A lysine on a helix sits at the heart of this site, and the antibody that serves as the starting point reaches it from both chains: a VH tyrosine rests against it, and a VL aspartate forms a salt bridge with it. The same helix carries glutamates, so a binder here meets both charges within a short stretch. The target is a DUF5655 domain-containing protein from an unclassified Acutalibacter. Everything below, structures and outcomes alike, is computed by a structural model; the effects are likely but have not been measured.

Target sequence: MDSSNAIDENILLFFNKRPGALPIYERLLKMLTEQAGPFEVQVKATQISFFRRRMFACVSFNRVRPGIKGDFLTVTFGLGQRLSSPRLTATEPYSGRWTHHAVITGPGGIDGELLDWLVQAVEFAEGKR

Starting antibody, VH and VL: VH: QVQLKQSDAELVKPGASVKISCKASGYDFSRYIIHWVKQKPEQGLDWIGYIVLLFRLIKYNEKFKDKVTLTADKSSSTASMHLNSLTSEDSAVYFCKRRHRGTEYWGQGTTLTVSS VL: DILMTQSHKFMSTSVGDRVSITCKASQDIGNFLAWYQQKPGRSPKVLIYSANKRNTGVPDRFTGSGSGTDFTLTISNVQSEDLTDYFCQQDFDDPLTFGVGTKLELK

Predicted starting complex, target first:
């Protein structure tokens, strides 16, 4: 019988030096589960990867632009085309695959726009068989 | 078919504790969010908190954190809300609900009456 | 906490009319707003989510609009079964909060 009142130890260790980013992560999990359905997470040394059948996104403390101050979480996701937004830094590691990074500095940054992008990332990852 | 069935109405005395249960069927209970809501007549609705068993994530509305404990049991597909130190202010109808993309499934409600 | 204000606790209307129920958030909540209907003795039912998206099975006469702080539920061609309670709820930030409701009554 499982009664979940505690955060996974690996998650706590991942956020140990940046505890102010944990509320951002928790809102992301909640909102994305509600918008896209359940997914699995894998905690790695420098990122937490989000999976359905394939990885569709990850979060990290990667500083993808200069001047980031305070608590933050970088959300990374892939699409088949480039999105144009001041919130995103994008690269094309392979033709037709665009990696996007969004720096989120508070739970309010987990908004409808970001969630729509992540739903697209789930669909893209599932479609690429 | 997704269905949430709540435990029967309770009549209890002040100072007691109670458990209100919410049994899920028709889906993988452990992978979805369960919210709890309190409704008093003419006072509207208060969000109590939610539990996500898959992520071991529990969140409480601060006004309920010392009153309520949320638990979930995967083997019985049951989410439970434990209320302690009951007073007349806890008399209300309590709902569990599951939400996915805007589709919501609500339990039928459990009426709690706290009376001397 | 984000305060959700429904300015009219009661509204009178007639079958066949068009009525608009308003909800105002105390801060910008984007489109993280839902509209619920609740009949006496029943569980709430979501009509609109994400401010303007109709839930499956909800009649076309129910329309949600607005974003940011000002939101409206419009019922066109009011039916007798629509004469009940409606409330809004924000899902922008914890704690999730509800409006106190608007009761739609027969004039």
């Amino acid at each position: 019988m499982d009664s979940s009142n505690a955060i996974d130890e690996n998650i706590l260790l991942f956020f140990n030096k940046r505890p102010g980013a944990l509320p951002i992560y928790e809102r992301l999990l909640k909102m994305l589960t509600e918008q896209a359905g359940p997914f699995e997470v894998q905690v790695k040394a420098t990122q937490i990867s989000f999976f359905r059948r394939r990885m569709f996104a990850c979060v990290s403390f990667n500083r993808v632009r200069p001047g980031i101050k305070g608590d933050f979480l970088t959300v990374t996701f892939g699409l088949g085309q480039r999105l144009s937004s001041p919130r995103l830094t994008a690269t094309e590691p392979y033709s037709g695959r665009w990696t996007h990074h969004a720096v989120i500095t508070g739970p309010g940054g987990i908004d409808g726009e970001l969630l729509d992008w992540l739903v697209q990332a789930v669909e893209f990852a599932e479609g690429k068989r | 078919q997704v269905q949430l069935k709540q435990s029967d109405a309770e009549l209890v005395k002040p100072g007691a504790s109670v458990k209100i249960s919410c049994k899920a069927s028709g889906y993988d209970f452990s992978r979805y969010i369960i919210h709890w809501v309190k409704q008093k007549p003419e006072q509207g609705l208060d969000w109590i908190g939610y539990i996500v068993l898959l992520f071991r994530l529990i969140k409480y509305n601060e006004k309920f954190k010392d009153k309520v404990t949320l638990t979930a049991d995967k083997s019985s597909s049951t989410a439970s809300m434990h209320l302690n130190s009951l007073t007349s202010e806890d008399s209300a109808v309590y709902f569990c609900k599951r939400r996915h993309r805007g589709t919501e499934y609500w339990g039928q409600g459990t009426t709690l009456t706290v009376s001397s | 906490d984000i305060l959700m204000t429904q300015s009219h606790k009661f509204m009178s209307t007639s079958v066949g009319d068009r009525v608009s129920i308003t909800c105002k958030a105390s801060q910008d909540i984007g489109n993280f707003l839902a509209w619920y209907q609740q009949k006496p003795g029943r569980s709430p039912k979501v009509l609109i989510y994400s401010a303007n998206k109709r839930n499956t099975g909800v009649p076309d006469r129910f329309t949600g609009s607005g974003s940011g702080t000002d939101f409206t539920l419009t019922i066109s061609n009011v039916q007798s079964e629509d004469l009940t309670d409606y409330f809004c709820q924000q899902d922008f930030d914890d704690p999730l909060t509800f409006g106190v409701g608007t009761k739609l009554e027969l004039k």

Numbering runs sequentially along each chain as shown. The central lysine is target Lys30, with Glu26 and Glu34 on the same helix. In the starting model, VH Tyr50 and VL Asp91 meet Lys30, VH His35 hydrogen-bonds to Glu34, and VH Lys59 pairs with Glu26. VH Phe55 lies against target Leu29, Phe39 and Val41, while VL Phe32 covers Met31, Asp111, Gly112 and Leu115.

The first step makes two VH substitutions, histidine 35 to glutamate and arginine 99 to tyrosine. The result is a far poorer predicted binder, and the starting design stands. His35, in CDR-H1, hydrogen-bonds to target Glu34; Arg99, in CDR-H3, only comes near that residue. The model cannot place the variant reliably, so there are no new contacts to read. A glutamate facing Glu34 would set two negative charges together, a probable part of the problem, though the pair cannot be separated.

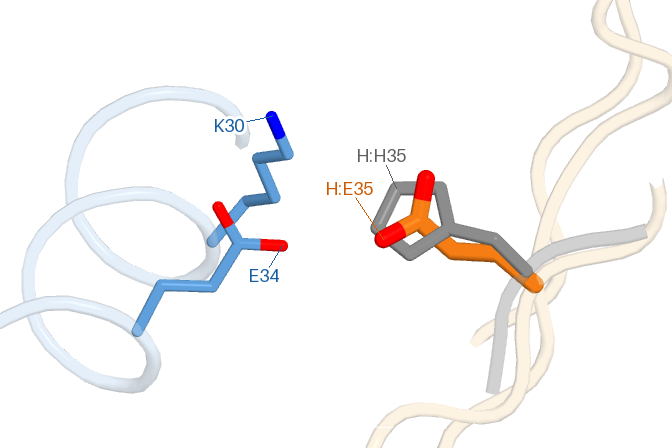
VH histidine 35 to glutamate, laid onto the earlier design's pose near target Lys30 and Glu34, with the old side chain gray, the new one orange and the target blue. These views use one predicted model apiece and draw its polar contacts as dashes; the description keeps to bonds found in a majority of the models.

Next comes valine 52 to leucine in VH CDR-H2. This is superior by the score and becomes the best design so far. Val52 has no steady contact with the target, whereas Leu52 rests against target Thr33. Nearby, VH Leu54 now meets Pro38, while VH Ile33 gives up its own contact with Thr33. The larger hydrophobic side chain probably helps by filling space that valine leaves open.

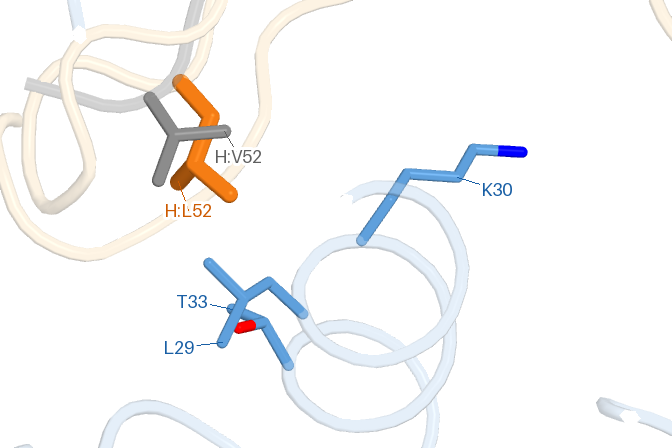
VH valine 52 to leucine, shown with target Leu29, Lys30 and Thr33.

In the same loop, the following step takes VH tyrosine 50 to lysine. Predicted affinity falls sharply, and the substitution is dropped. Tyr50 lies against target Lys30, and the lysine variant has no dependable modelled pose. The likely reason is charge: one lysine is being asked to sit beside another.

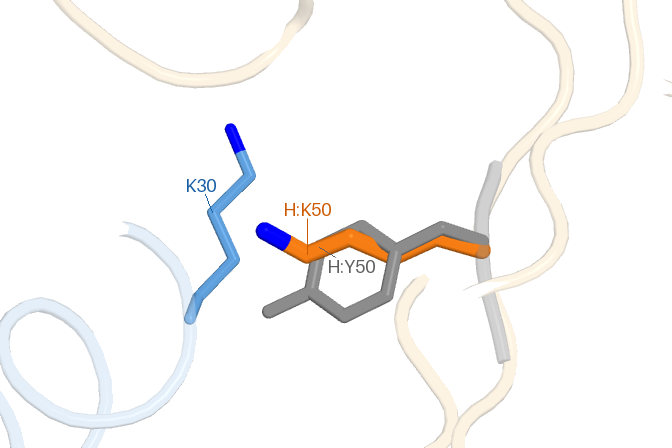
VH tyrosine 50 to lysine, laid onto the earlier design's pose beside target Lys30.

Another step changes both chains: VH tyrosine 32 to leucine and VL phenylalanine 32 to tyrosine. Together they are predicted to be very harmful, and neither is kept. VH Tyr32, in CDR-H1, rests on target Pro38; VL Phe32, in CDR-L1, contacts Met31, Asp111 and Leu115. Once more the predicted complex is too uncertain to yield contacts. The first substitution removes an aromatic ring and the second adds a polar hydroxyl to a largely hydrophobic contact; either could contribute, and this step cannot say which matters more.

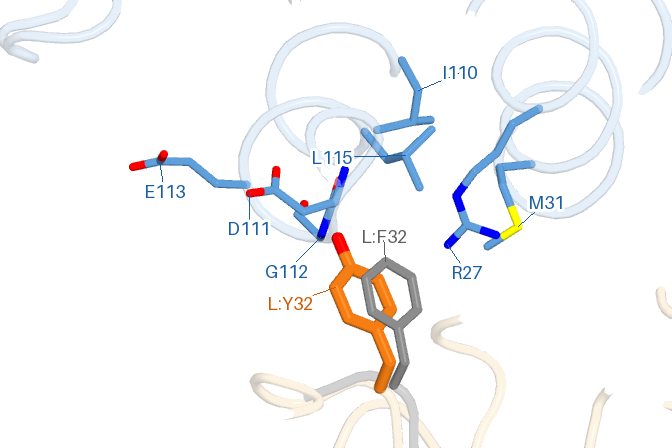
VL phenylalanine 32 to tyrosine, laid onto the earlier design's pose among target Arg27, Met31, Ile110, Asp111, Gly112, Glu113 and Leu115.

Leucine 54 to glutamine, in VH CDR-H2, is a better predicted binder than the best design so far and replaces it. Leu54 touches target Pro38. Gln54 gives up that contact and instead hydrogen-bonds to the backbone of Phe39 and to Glu40. A polar side chain appears to suit this spot because it can satisfy polar groups that leucine cannot.

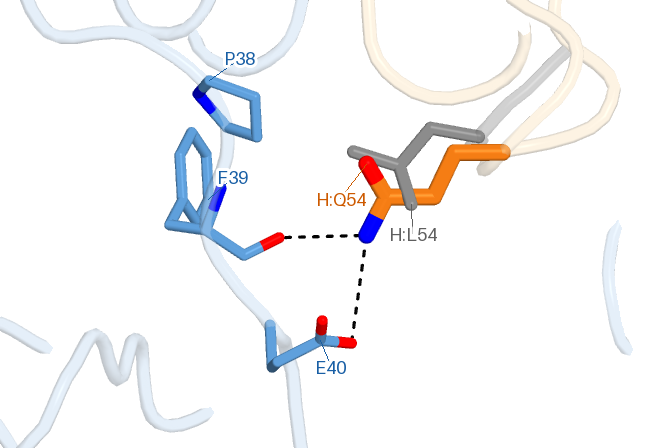
VH leucine 54 to glutamine, shown with target Pro38, Phe39 and Glu40.

On the light chain, phenylalanine 92 to leucine in CDR-L3 is predicted to be harmless, with no real change, so the phenylalanine stays. Before and after, the backbone of residue 92 hydrogen-bonds to target Arg27. That contact does not rely on the side chain, which probably explains the tolerance.

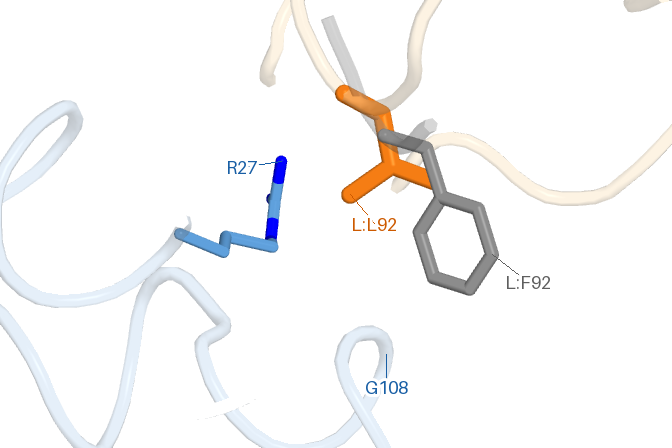
VL phenylalanine 92 to leucine, shown with target Arg27 and Gly108.

A further two-chain step pairs VH arginine 31 to asparagine with VL leucine 96 to tyrosine. By the score it is greatly inferior, and both residues revert. VH Arg31, in CDR-H1, lies against target Pro38 and forms a salt bridge with Glu40; VL Leu96, in CDR-L3, has only a slight contact with Lys30. No trustworthy pose emerges for the variant. Asparagine carries no charge to pair with Glu40, a plausible loss, but the tyrosine may also contribute.

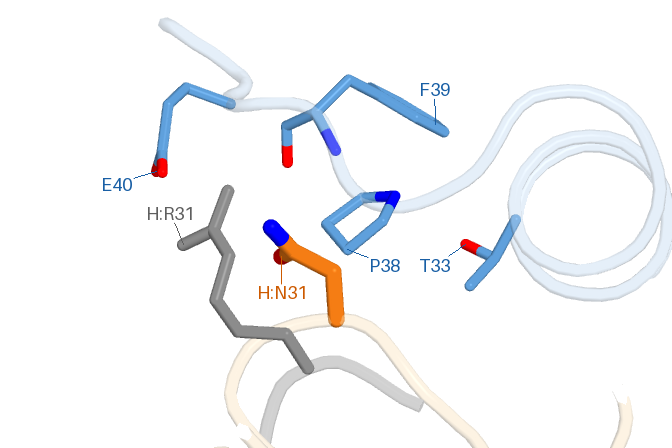
VH arginine 31 to asparagine, laid onto the earlier design's pose near target Thr33, Pro38, Phe39 and Glu40.

The step from phenylalanine 29 to leucine, also in VH CDR-H1, leaves predicted affinity essentially level, and the best design so far is retained. Neither side chain has a steady contact with the target, which fits the flat result. Elsewhere VH Arg56 gains a contact with Ser4 and VH Arg101 loses one with Gln35.

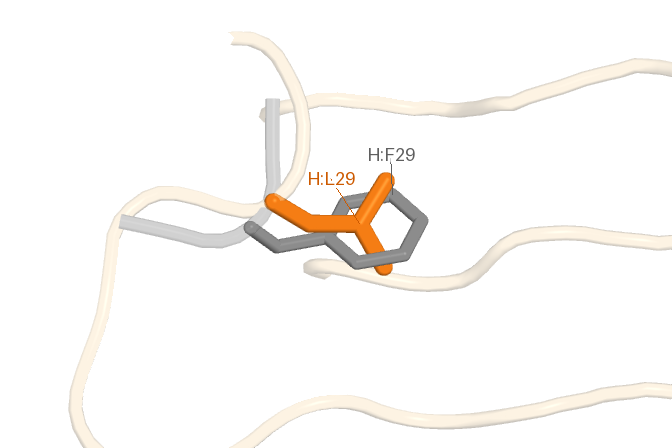
VH phenylalanine 29 to leucine, with no target residue close enough to be drawn.

Position 50 of VH is revisited with tyrosine 50 to aspartate. It scores about the same as the best design so far and is not adopted. The tyrosine's contact with target Lys30 becomes a salt bridge, and VH Leu57 gains contacts with Leu29 and Lys30. Against that, VH Phe55 loses Phe39 and VH Lys59 loses its salt bridge with Glu26. The gains and losses may roughly cancel. Opposite charge is at least tolerated beside this lysine.

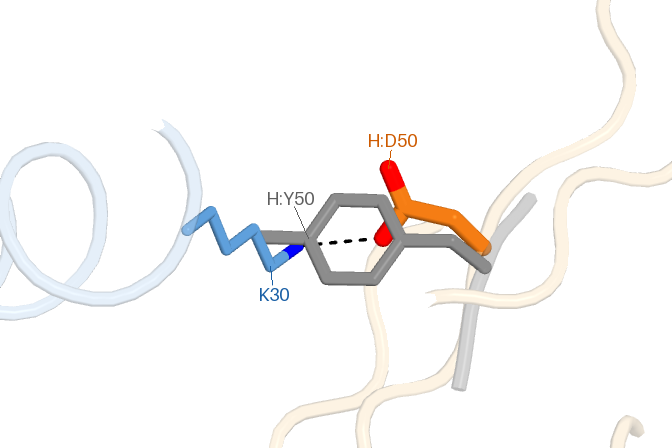
VH tyrosine 50 to aspartate, shown with target Lys30.

Lysine 53 to arginine in VL CDR-L2 is likewise neutral in the prediction, and the lysine remains. Neither residue makes a steady contact with the target, and the positive charge is unchanged, so little difference is expected.

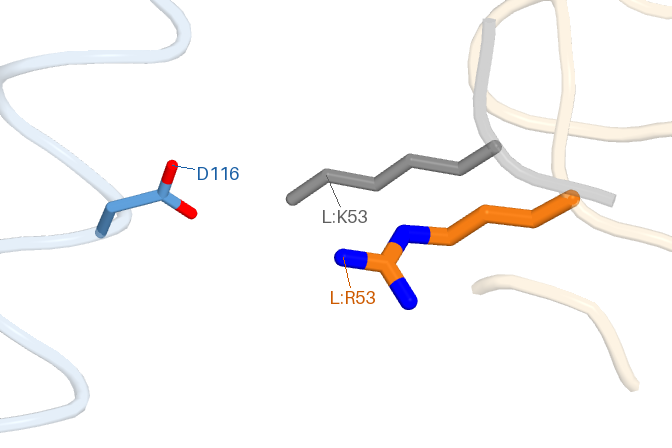
VL lysine 53 to arginine, shown with target Asp116.

Two VH substitutions then arrive together: phenylalanine 55 to histidine in CDR-H2 and histidine 100 to glutamine in CDR-H3. The pair is predicted to be helpful, and both are carried forward. His55 keeps the contacts with target Leu29 and Val41, loses Phe39, and gains a backbone-to-backbone hydrogen bond with Asp8. Similar backbone bonds link VH Arg56 to Ile7 and VH Ile58 to Ala6, while VH Leu57 reaches Ile7. Residue 100 has only slight contacts in either form, and VH Leu52 loses Thr33. The new backbone bonds to the target's N-terminal segment are a likely source of the gain, but the model does not show which substitution brings them about.

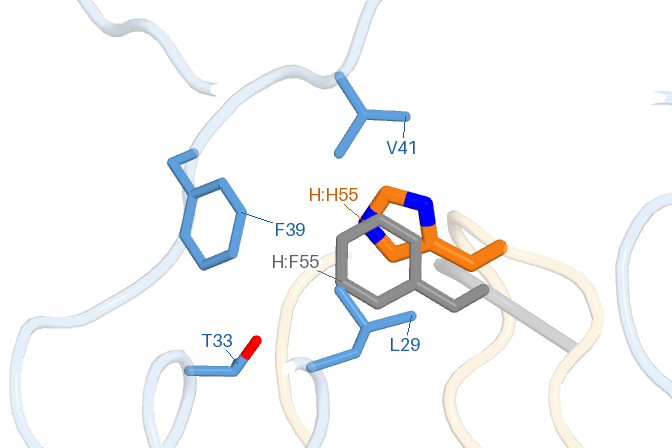
VH phenylalanine 55 to histidine, shown with target Leu29, Thr33, Phe39 and Val41.

Aspartate 93 to serine in VL CDR-L3 makes no meaningful difference to predicted affinity, and the aspartate is kept. Both side chains come only marginally close to target Arg27, so the lost negative charge probably had little work to do there.

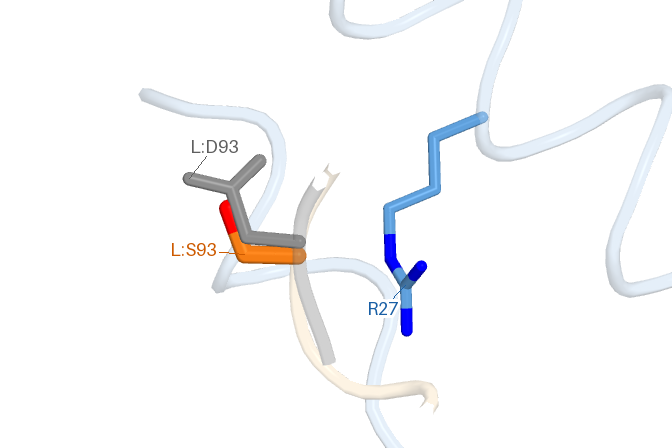
VL aspartate 93 to serine, shown with target Arg27.

Arginine 99 to alanine in VH and asparagine 55 to alanine in VL are tried as a pair. The outcome is on a par with the best design so far, which goes unaltered. VH residue 99 has a faint contact with target Glu34 in both forms, and VL residue 55 has no steady contact in either. The simplest inference is that neither side chain matters much, though small opposing effects could be hidden.

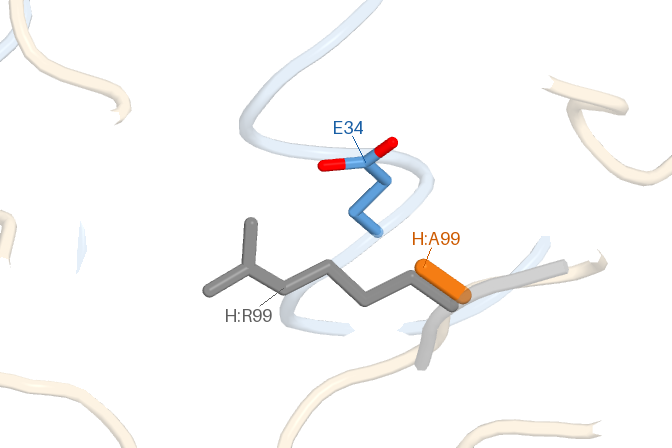
VH arginine 99 to alanine, shown with target Glu34.

With arginine 31 to histidine, VH CDR-H1 is tested again, this time alone. It is a poorer predicted binder, and the arginine stays. His31 still rests against target Pro38 but loses the salt bridge to Glu40. VH Arg101 gains a hydrogen bond to the backbone of Gln35, while VH Tyr60, Val68 and Thr69 all lose contacts with Ser3. Histidine is less reliably charged than arginine, which probably weakens its hold on Glu40; the losses at Ser3 may add to the effect.

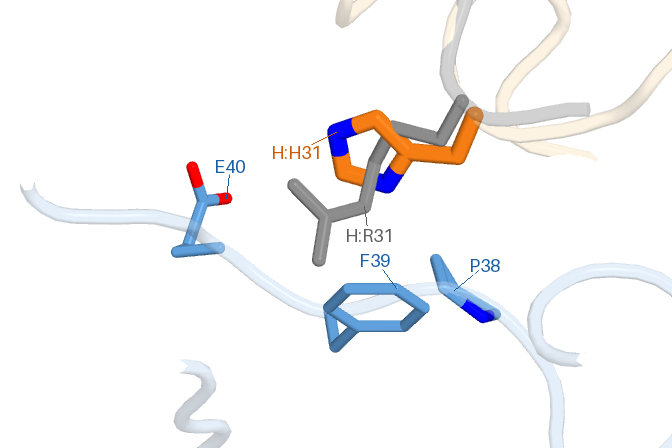
VH arginine 31 to histidine, shown with target Pro38, Phe39 and Glu40.

The overall best is therefore the design carrying VH Leu52, Gln54, His55 and Gln100, which is predicted to be a far better binder than the start.

Final antibody, VH and VL: VH: QVQLKQSDAELVKPGASVKISCKASGYDFSRYIIHWVKQKPEQGLDWIGYILLQHRLIKYNEKFKDKVTLTADKSSSTASMHLNSLTSEDSAVYFCKRRQRGTEYWGQGTTLTVSS VL: DILMTQSHKFMSTSVGDRVSITCKASQDIGNFLAWYQQKPGRSPKVLIYSANKRNTGVPDRFTGSGSGTDFTLTISNVQSEDLTDYFCQQDFDDPLTFGVGTKLELK

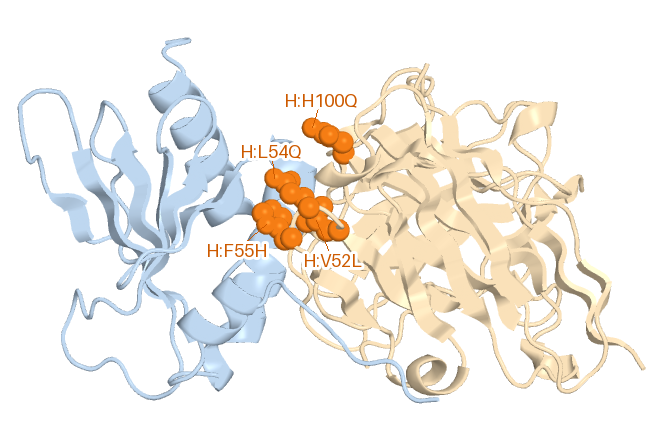
The whole final complex, with the target pale blue, the binder pale orange and the side chains that differ from the start as orange spheres.

For this target, the predictions favor matching charge carefully along the helix and its neighboring strand. Beside target Lys30, VH position 50 does well with tyrosine and tolerates aspartate, but lysine should be avoided. Near Glu34, VH His35 supplies a hydrogen bond, and a glutamate there looks risky, although it was tried only alongside another substitution. Facing Glu40, VH position 31 wants arginine: histidine is poorer on its own, and asparagine fails in a pair.

In CDR-H2, leucine is favored over valine at VH 52, and glutamine over leucine at VH 54, where polar partners are within reach. Histidine at VH 55 with glutamine at VH 100 is favored as a pair only. In the final model, the backbone of VH residues 55, 56 and 58 bonds to target Asp8, Ile7 and Ala6, so a loop that can lie along this segment is worth preserving.

Aromatic residues at VH 32 and VL 32 are best left alone, since changing both together is very harmful in the prediction. VL Asp91, which pairs with Lys30, is untested but looks worth keeping. More freedom is expected at VH 29, VL 53, VL 92 and VL 93, and probably at VH 99 and VL 55, where the alanine pair is neutral.